# Reshaping a nanobody against BUD31

A leucine on a helix of the BUD31 homolog offers a greasy foothold among charged neighbours, and the starting nanobody gathers its CDR1 and CDR2 loops around it.

Target sequence: MPKVKRSRKPPPEGWELIEPTLDELDQKMREAETESHEGKRKVEALWPIFRIHHQKSRYIFDLFYKRKAISRTLYDYCIKEVMRIRT

Starting nanobody: QVQLQESGGGLVQAGGSLRLSCAASGRISDFDLLGWYRQAPGKERELVATINRRGYTLYADSVRGRFTIARDNAKNTVYLQMNSLNPEDTAVYYCNALRINPRGFEEPDYWGQGTQVTVSS

Co-folded model of the target and the binder:
């Protein structure tokens, strides 16, 4: 997977607060994609990637709903622009 | 297990200043977000300020320009400098730390026990 691509619009306030963590998770995903899958079933090769996608969603969700540390505007941006890569 | 302990609260007159400290029993450089929350009687707990491991900060609108969050990784301490206090700032202030586990399992919430700040008119 390529590095998360940013929208051409400037990100909402608070993006710089969370971007380092999201970038680290994206880096872990890229590492999992480039790992050798020789000898692995397709499901086993994809589990780390699915796990990391889930972790990104959970991080964003918990920040907004549980910790209330990010705005609705930033949350919506993350759902729309950051998570679109997996679709 | 990390423990957080707040200090520096107290009674202050409106217009005054206080500095809160949050001492951690472990390395604060390991956390993705560090922050201060507050809860006034009868209200929900609200974010006051937060700082990430790169030093970027975010503040609630009600405190922007008056409060400053800082951290000292060498001392494992997070600070909240509160200036130009008004009676609406009266609350219990809590320190919070968040670390994301890449393995997908829940991390316990790391919260201090709170320190009371009372601003008299």
């Amino acid at each position: 997977m390529p590095k998360v691509k940013r929208s051409r619009k400037p990100p909402p306030e608070g993006w710089e607060l969370i971007e380092p963590t999201l970038d680290e998770l994206d880096q872990k995903m890229r590492e999992a994609e480039t790992e050798s899958h020789e000898g692995k079933r397709k499901v086993e090769a994809l589990w780390p990637i699915f796990r990391i996608h889930h972790q990104k969603s959970r991080y964003i969700f918990d920040l907004f709903y549980k910790r209330k540390a990010i705005s609705r505007t930033l949350y919506d941006y993350c759902i729309k622009e950051v998570m679109r890569i997996r679709t | 297990q990390v423990q957080l302990q707040e200090s520096g609260g107290g009674l202050v007159q409106a217009g005054g200043s206080l500095r809160l400290s949050c001492a951690a029993s472990g390395r604060i450089s390991d956390f993705d977000l560090l922050g201060w929350y507050r809860q006034a009687p009868g209200k929900e707990r609200e974010l006051v300020a937060t700082i990430n491991r790169r030093g970027y900060t975010l503040y609630a609108d009600s405190v922007r320009g008056r409060f400053t969050i800082a951290r000292d990784n060498a001392k494992n301490t997070v600070y909240l400098q509160m200036n130009s206090l008004n009676p609406e700032d009266t609350a219990v202030y809590y320190c919070n730390a968040l670390r994301i586990n890449p393995r997908g399992f829940e991390e316990p919430d790391y919260w201090g026990q709170g320190t009371q700040v009372t601003v008299s008119s």

No experiment lies behind what follows: every structure and outcome is computed. Residues are numbered sequentially along each chain, not by an antibody scheme.

The leucine is target Leu17, close to target Pro20, Thr21 and Glu24. The binder's CDR3 reaches another helix, bearing target Tyr59, Lys66 and Arg67. Each mutant changes only the binder and is compared with the best design so far, initially the starting nanobody.

## Mutant 1

Changing arginine 53 to lysine, tyrosine 56 to glutamine and glycine 104 to aspartate gives a far poorer predicted binder. In CDR2, Arg53 forms a salt bridge with target Glu24 and Tyr56 rests against target Glu16, while CDR3's Gly104 only grazes target Gln55. The mutant has no reliable pose. Lysine's shorter reach or the missing ring could be responsible, but the changes cannot be separated.

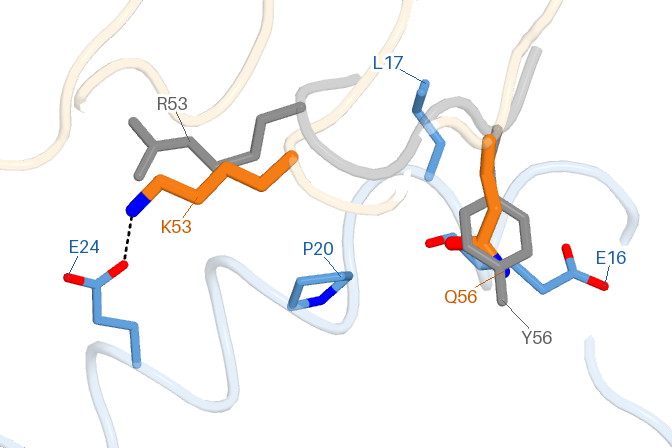
Tyrosine 56 to glutamine and arginine 53 to lysine, with old side chains gray, new ones orange, and target Glu16, Leu17, Pro20 and Glu24 blue. In every panel, a dashed line is a polar contact in that particular model; some don't hold up in repeat predictions, and the text doesn't count them.

## Mutant 2

With asparagine 52 to isoleucine and asparagine 96 to threonine, the modelled interaction gets much weaker. CDR2's Asn52 hydrogen-bonds to the backbone of target Glu16 and Leu17, and CDR3's Asn96 to target Arg67. Isoleucine's side chain cannot hydrogen-bond and threonine is shorter, which may be why no convincing complex emerges.

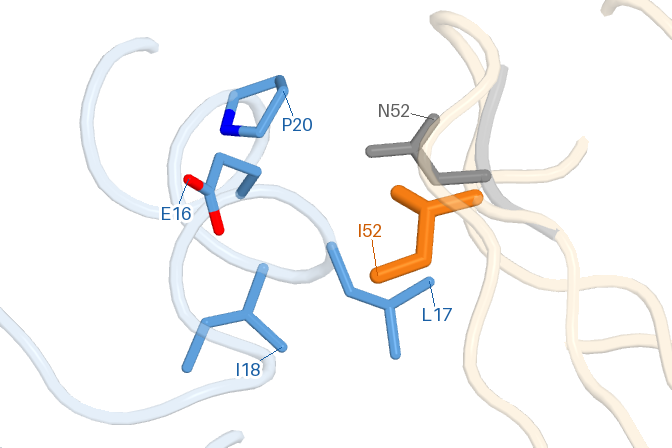
Asparagine 52 to isoleucine, overlaid on the earlier pose near target Glu16, Leu17, Ile18 and Pro20.

## Mutant 3

Leucine 58 to isoleucine, together with aspartate 109 to lysine, is predicted to be neutral and is not kept. CDR2 position 58 still touches target Leu17 but leaves target Glu13. Reversing the charge at CDR3 position 109 removes salt bridges to target Lys66 and Arg67. Binder Glu107 now pairs with that lysine and binder Phe105 meets target Arg58, perhaps compensating.

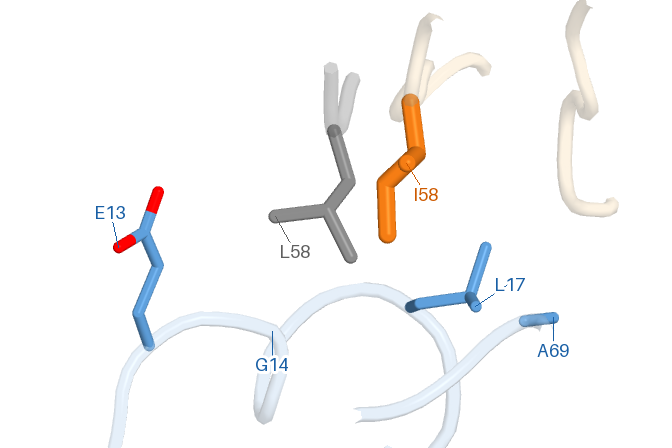
Leucine 58 to isoleucine beside target Glu13, Gly14, Leu17 and Ala69.

## Mutant 4

The calculation disfavors threonine 50 to serine, arginine 54 to isoleucine and glycine 104 to threonine. In CDR2, Ser50 and Ile54 retain contact with target Leu17 and Pro20 respectively, and Thr104 merely brushes target Arg51. The cost may lie elsewhere: binder Asp109 loses its bridge to target Lys66, framework Tyr37 stops packing against target Arg67, and binder Glu107 nears the like-charged target Asp62.

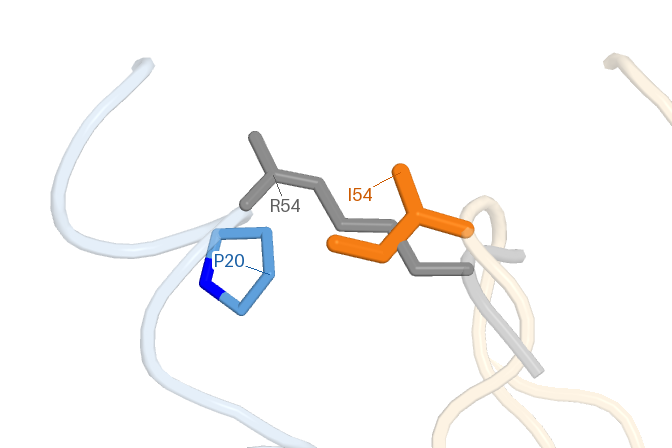
Arginine 54 to isoleucine next to target Pro20.

## Mutant 5

A mutant carrying leucine 33 to tyrosine and arginine 103 to glutamate is expected to be a much weaker binder. CDR1's Leu33 lies against target Leu17, whereas CDR3's Arg103 hardly reaches target Arg51 and Gln55. The mutant cannot be placed with confidence. Crowding a leucine-to-leucine contact with a bulky ring is one plausible cause.

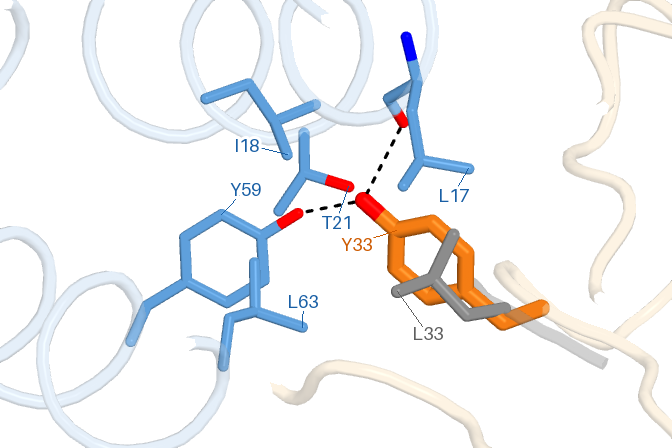
Leucine 33 to tyrosine among target Leu17, Ile18, Thr21, Tyr59 and Leu63.

## Mutant 6

Pairing arginine 53 to lysine with leucine 98 to glutamate is predicted to be strongly deleterious. CDR3's Leu98 sits against target Tyr59 and Arg67, where glutamate would put a charge in place of a nonpolar contact. No dependable pose remains. Lys53 also appears in mutant 1, raising the suspicion that target Glu24 is better served by arginine.

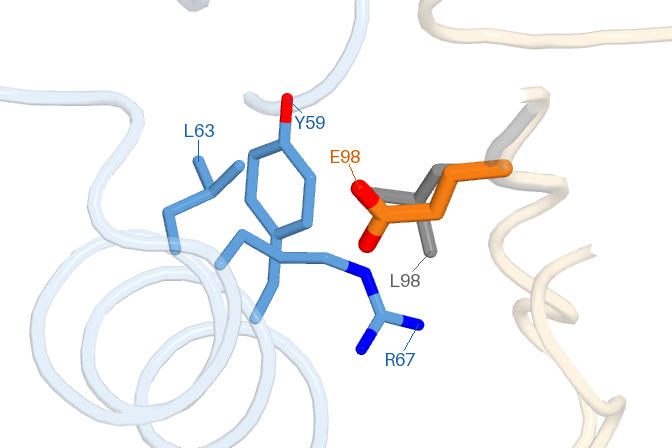
Leucine 98 to glutamate near target Tyr59, Leu63 and Arg67.

## Mutant 7

Isoleucine 100 to valine and phenylalanine 105 to tyrosine, both in CDR3, yield a better predicted binder, which becomes the best design so far. Ile100 touches target Tyr59; the smaller Val100 also reaches target Thr21 and Leu25, apparently settling between the helices. Neither ring at 105 makes a lasting contact, and binder Tyr37 loses its packing against target Arg67. Valine is the likelier contributor, though it is not tested alone.

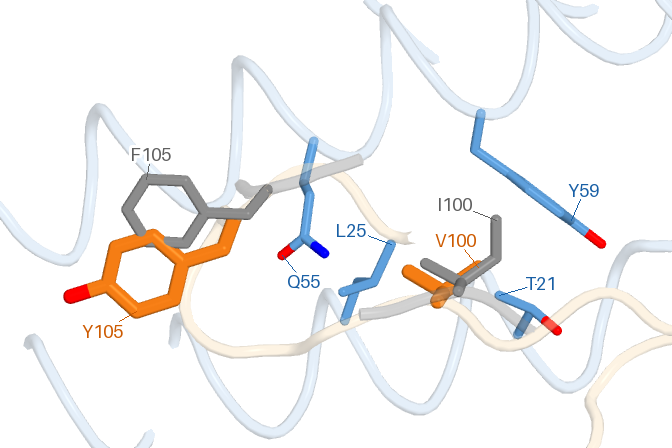
Isoleucine 100 to valine and phenylalanine 105 to tyrosine, with target Thr21, Leu25, Gln55 and Tyr59.

## Mutant 8

The modelled interaction weakens sharply with leucine 58 to phenylalanine and leucine 98 to aspartate. Binder Leu58 now only skims target Glu13, Leu17 and Ala69, while binder Leu98 still leans on target Tyr59 and Arg67. The mutant has no trustworthy pose. Short, charged aspartate is probably a poor substitute for that packing, although the new ring may also interfere.

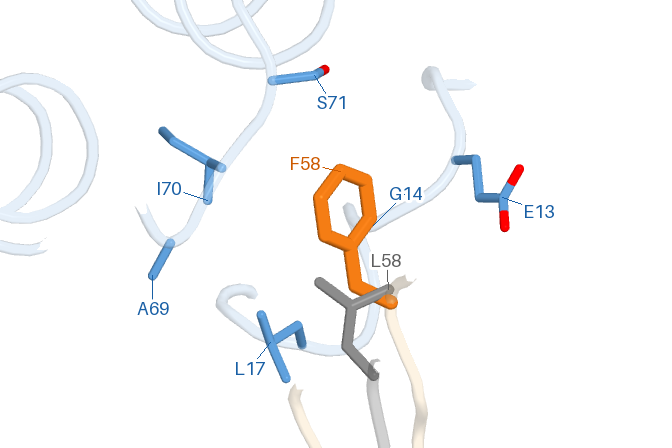
Leucine 58 to phenylalanine near target Glu13, Gly14, Leu17 and Ala69.

## Mutant 9

Leucine 33 to glutamate, tyrosine 56 to lysine and valine 100 to tyrosine are heavily disfavored by the calculation. The first two put charges where the binder covers target Leu17, and the third puts a large ring where valine nestles among target Thr21, Leu25 and Tyr59. Any of these could account for the absence of a credible complex.

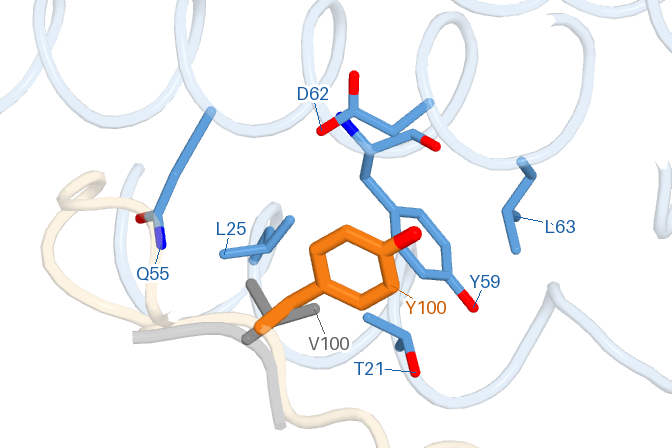
Valine 100 to tyrosine, overlaid on the earlier pose near target Thr21, Leu25, Gln55 and Tyr59.

## Mutant 10

Changing aspartate 32 to glycine and leucine 33 to lysine makes a far poorer predicted binder. These CDR1 residues supply a hydrogen bond to target Thr21 and packing against target Leu17. Glycine has no side chain to make the bond, and lysine brings charge to a greasy spot, which may explain why the pose becomes uncertain.

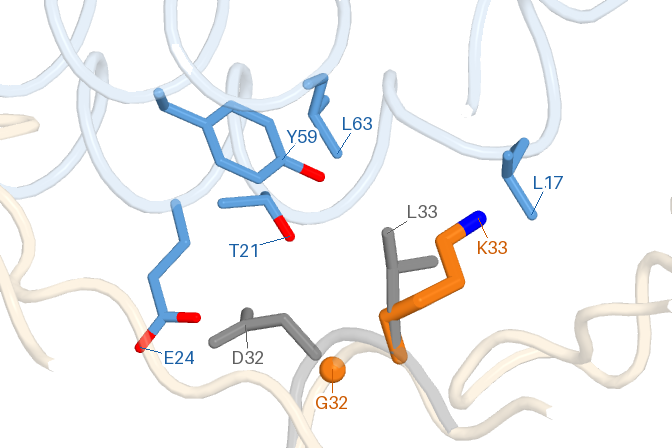
Leucine 33 to lysine and aspartate 32 to glycine, overlaid on the earlier pose near target Leu17, Thr21, Glu24 and Tyr59.

## Mutant 11

Arginine 54 to tyrosine, leucine 58 to phenylalanine and leucine 98 to proline are together predicted to be highly deleterious. The original residues touch target Pro20, skim target Leu17 and lie against target Tyr59 and Arg67, respectively; the mutant finds no reliable placement. Proline may distort CDR3, but Phe58 is shared with mutant 8 and also remains suspect.

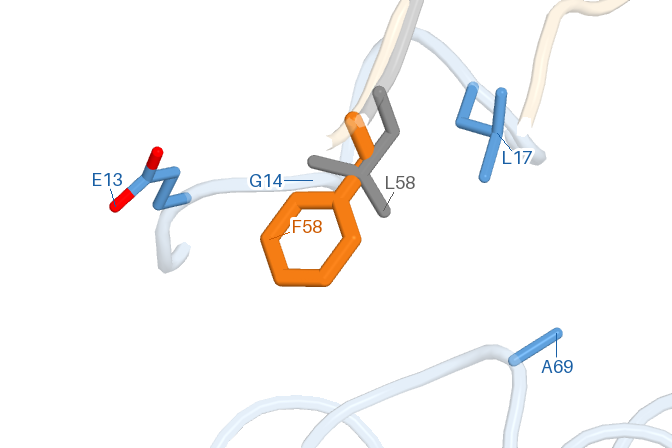
Leucine 58 to phenylalanine, shown with target Glu13, Gly14, Leu17 and Ala69.

## Mutant 12

With aspartate 32 to asparagine and leucine 58 to valine, the nanobody is expected to be a stronger binder, and it becomes the best design so far. Asn32 keeps the hydrogen bond to target Thr21 without placing a negative charge near target Glu24. Val58 rests properly on target Leu17, which leucine only skimmed, and binder Tyr37 packs against target Arg67 again. Either relief of repulsion or closer packing could contribute.

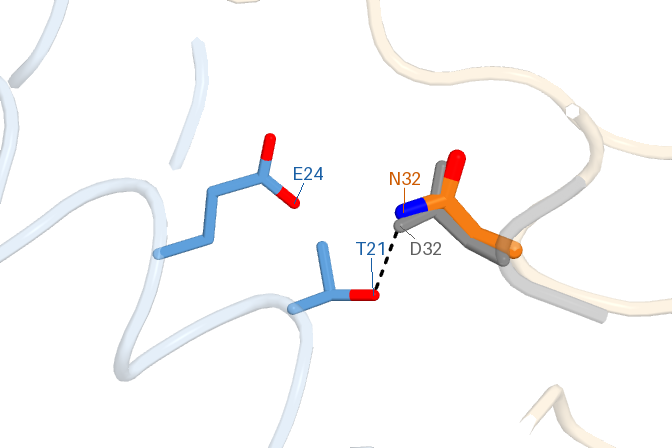
Aspartate 32 to asparagine beside target Thr21 and Glu24.

## Mutant 13

Leucine 33 to glutamine plus aspartate 109 to asparagine weakens the modelled interaction. Gln33 still touches target Leu17 and adds a hydrogen bond to target Tyr59. Asn109 trades salt bridges with target Lys66 and Arg67 for a hydrogen bond to the arginine. Since mutant 3 tolerates losing those bridges, albeit with new contacts elsewhere, polarity at 33 may be the greater cost.

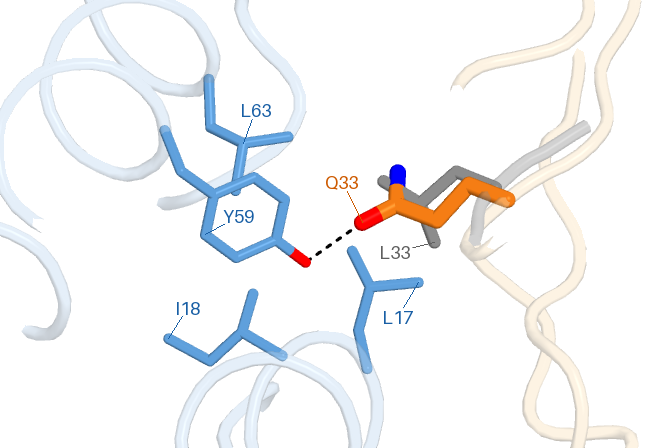
Leucine 33 to glutamine among target Leu17, Ile18, Tyr59 and Leu63.

## Mutant 14

Returning asparagine 32 to aspartate while changing aspartate 109 to glutamate is predicted to be neutral, so neither is kept. Glu109 preserves the bridges to target Lys66 and Arg67, though binder Tyr37 loses its hydrogen bond to the arginine's backbone. Asp32 bonds to target Thr21 and again sits near target Glu24. Unless Glu109 offsets it, that repulsion seems mild, which points toward Val58 in mutant 12.

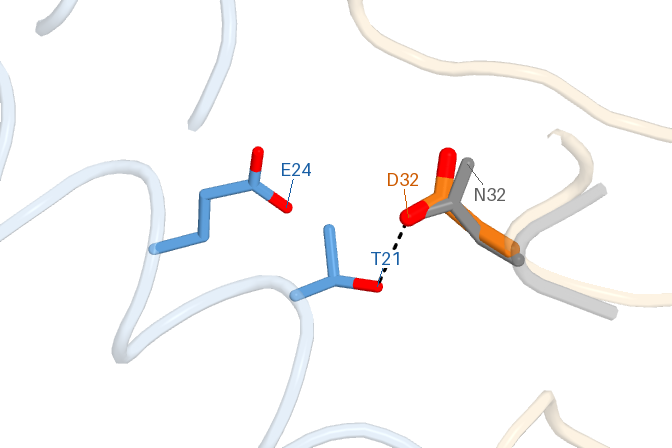
Asparagine 32 to aspartate beside target Thr21 and Glu24.

## Mutant 15

Threonine 50 to isoleucine and arginine 54 to tyrosine leave the modelled interaction about the same, and the best design so far stays. Ile50 lies against target Leu17 and Tyr54 against target Pro20, as their predecessors do. These positions appear to accept varied packing partners, so Tyr54 is an unlikely cause of mutant 11's result.

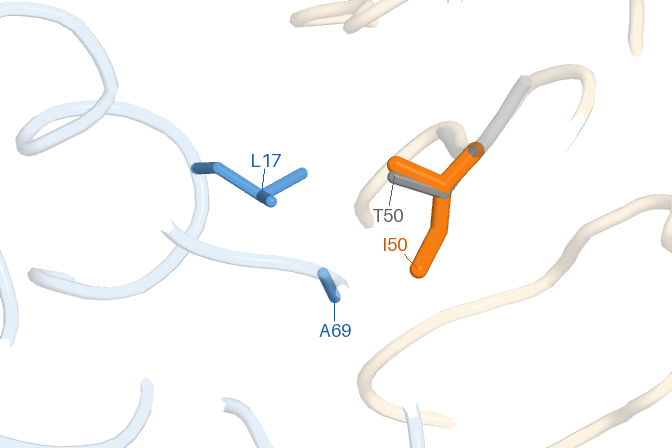
Threonine 50 to isoleucine near target Leu17 and Ala69.

## Mutant 16

The calculation disfavors tyrosine 56 to isoleucine, leucine 98 to glutamate and glycine 104 to tryptophan. Glu98 gains a salt bridge with target Arg67 and hydrogen bonds to target Thr21 and Tyr59, and Trp104 meets target Arg51. However, Ile56 keeps only target Glu16, giving up Leu17; binder Val100 leaves target Tyr59; and binder Asp109 loses target Lys66. The new contacts apparently do not repay these losses. Glu98 does permit a pose here, adding to the suspicion of Lys53 in mutant 6.

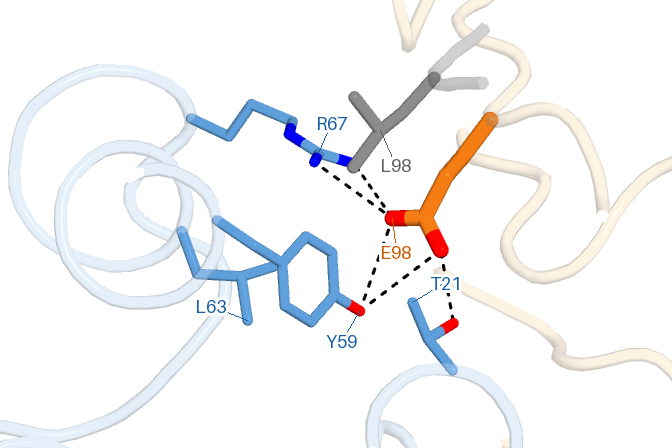
Leucine 98 to glutamate among target Thr21, Tyr59, Leu63 and Arg67.

## Mutant 17

Threonine 57 to alanine, arginine 103 to glutamate and proline 108 to leucine are predicted to be beneficial, and all are kept. Glu103 swaps a backbone hydrogen bond to target Arg51 for a salt bridge with target Lys28, a plausible gain even as binder Glu107 approaches target Asp62. CDR2 position 57 and CDR3 position 108 make no lasting contact before or after, so contacts cannot explain their part. Glu103 also occurs in mutant 5, making Tyr33 the likelier problem there.

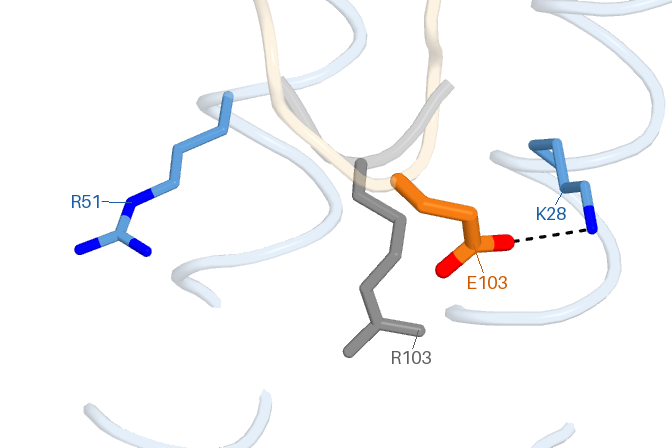
Arginine 103 to glutamate with target Lys28 and Arg51.

## What this target wants from a binder

Mutant 17 is the best design overall and carries the changes from mutants 7 and 12 as well. It is a far better predicted binder than the start, although its modelled interface is only moderately confident.

Final sequence: QVQLQESGGGLVQAGGSLRLSCAASGRISDFNLLGWYRQAPGKERELVATINRRGYAVYADSVRGRFTIARDNAKNTVYLQMNSLNPEDTAVYYCNALRVNPEGYEELDYWGQGTQVTVSS

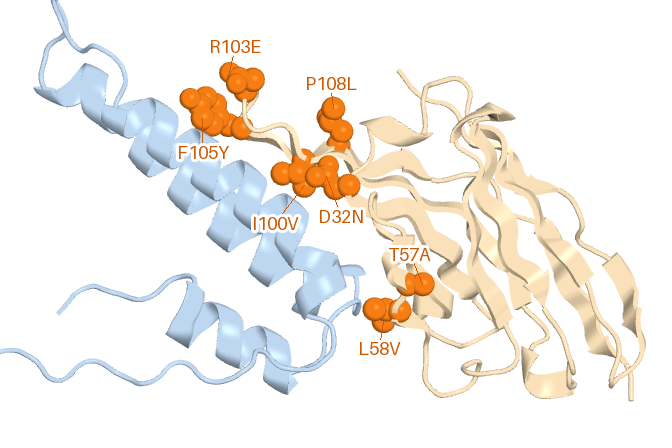
The final complex, with the target pale blue, the binder pale orange and side chains that differ from the start as orange spheres.

The predictions favor a largely nonpolar cover for target Leu17, with leucine at binder position 33, tyrosine at 56 and compact valine at 58. In CDR3, they favor leucine at 98 against target Arg67 and valine at 100 among target Thr21, Leu25 and Tyr59.

Around this packing, the favored design places polar partners: Asn32 for target Thr21, Asn52 for the backbone of target Glu16 and Leu17, and Asn96 for target Arg67. Binder Arg53 pairs with target Glu24, Glu103 with target Lys28, and an acid at 109 with target Lys66 and Arg67. Binder positions 50, 54 and 109 show some tolerance for substitution.

The calculations argue against charged, polar or bulky replacements at 33, acids or proline at 98, large rings at 58 or 100, lysine at 53, and replacing the asparagines at 52 and 96. Every mutant combines changes, so each of these preferences is an inference.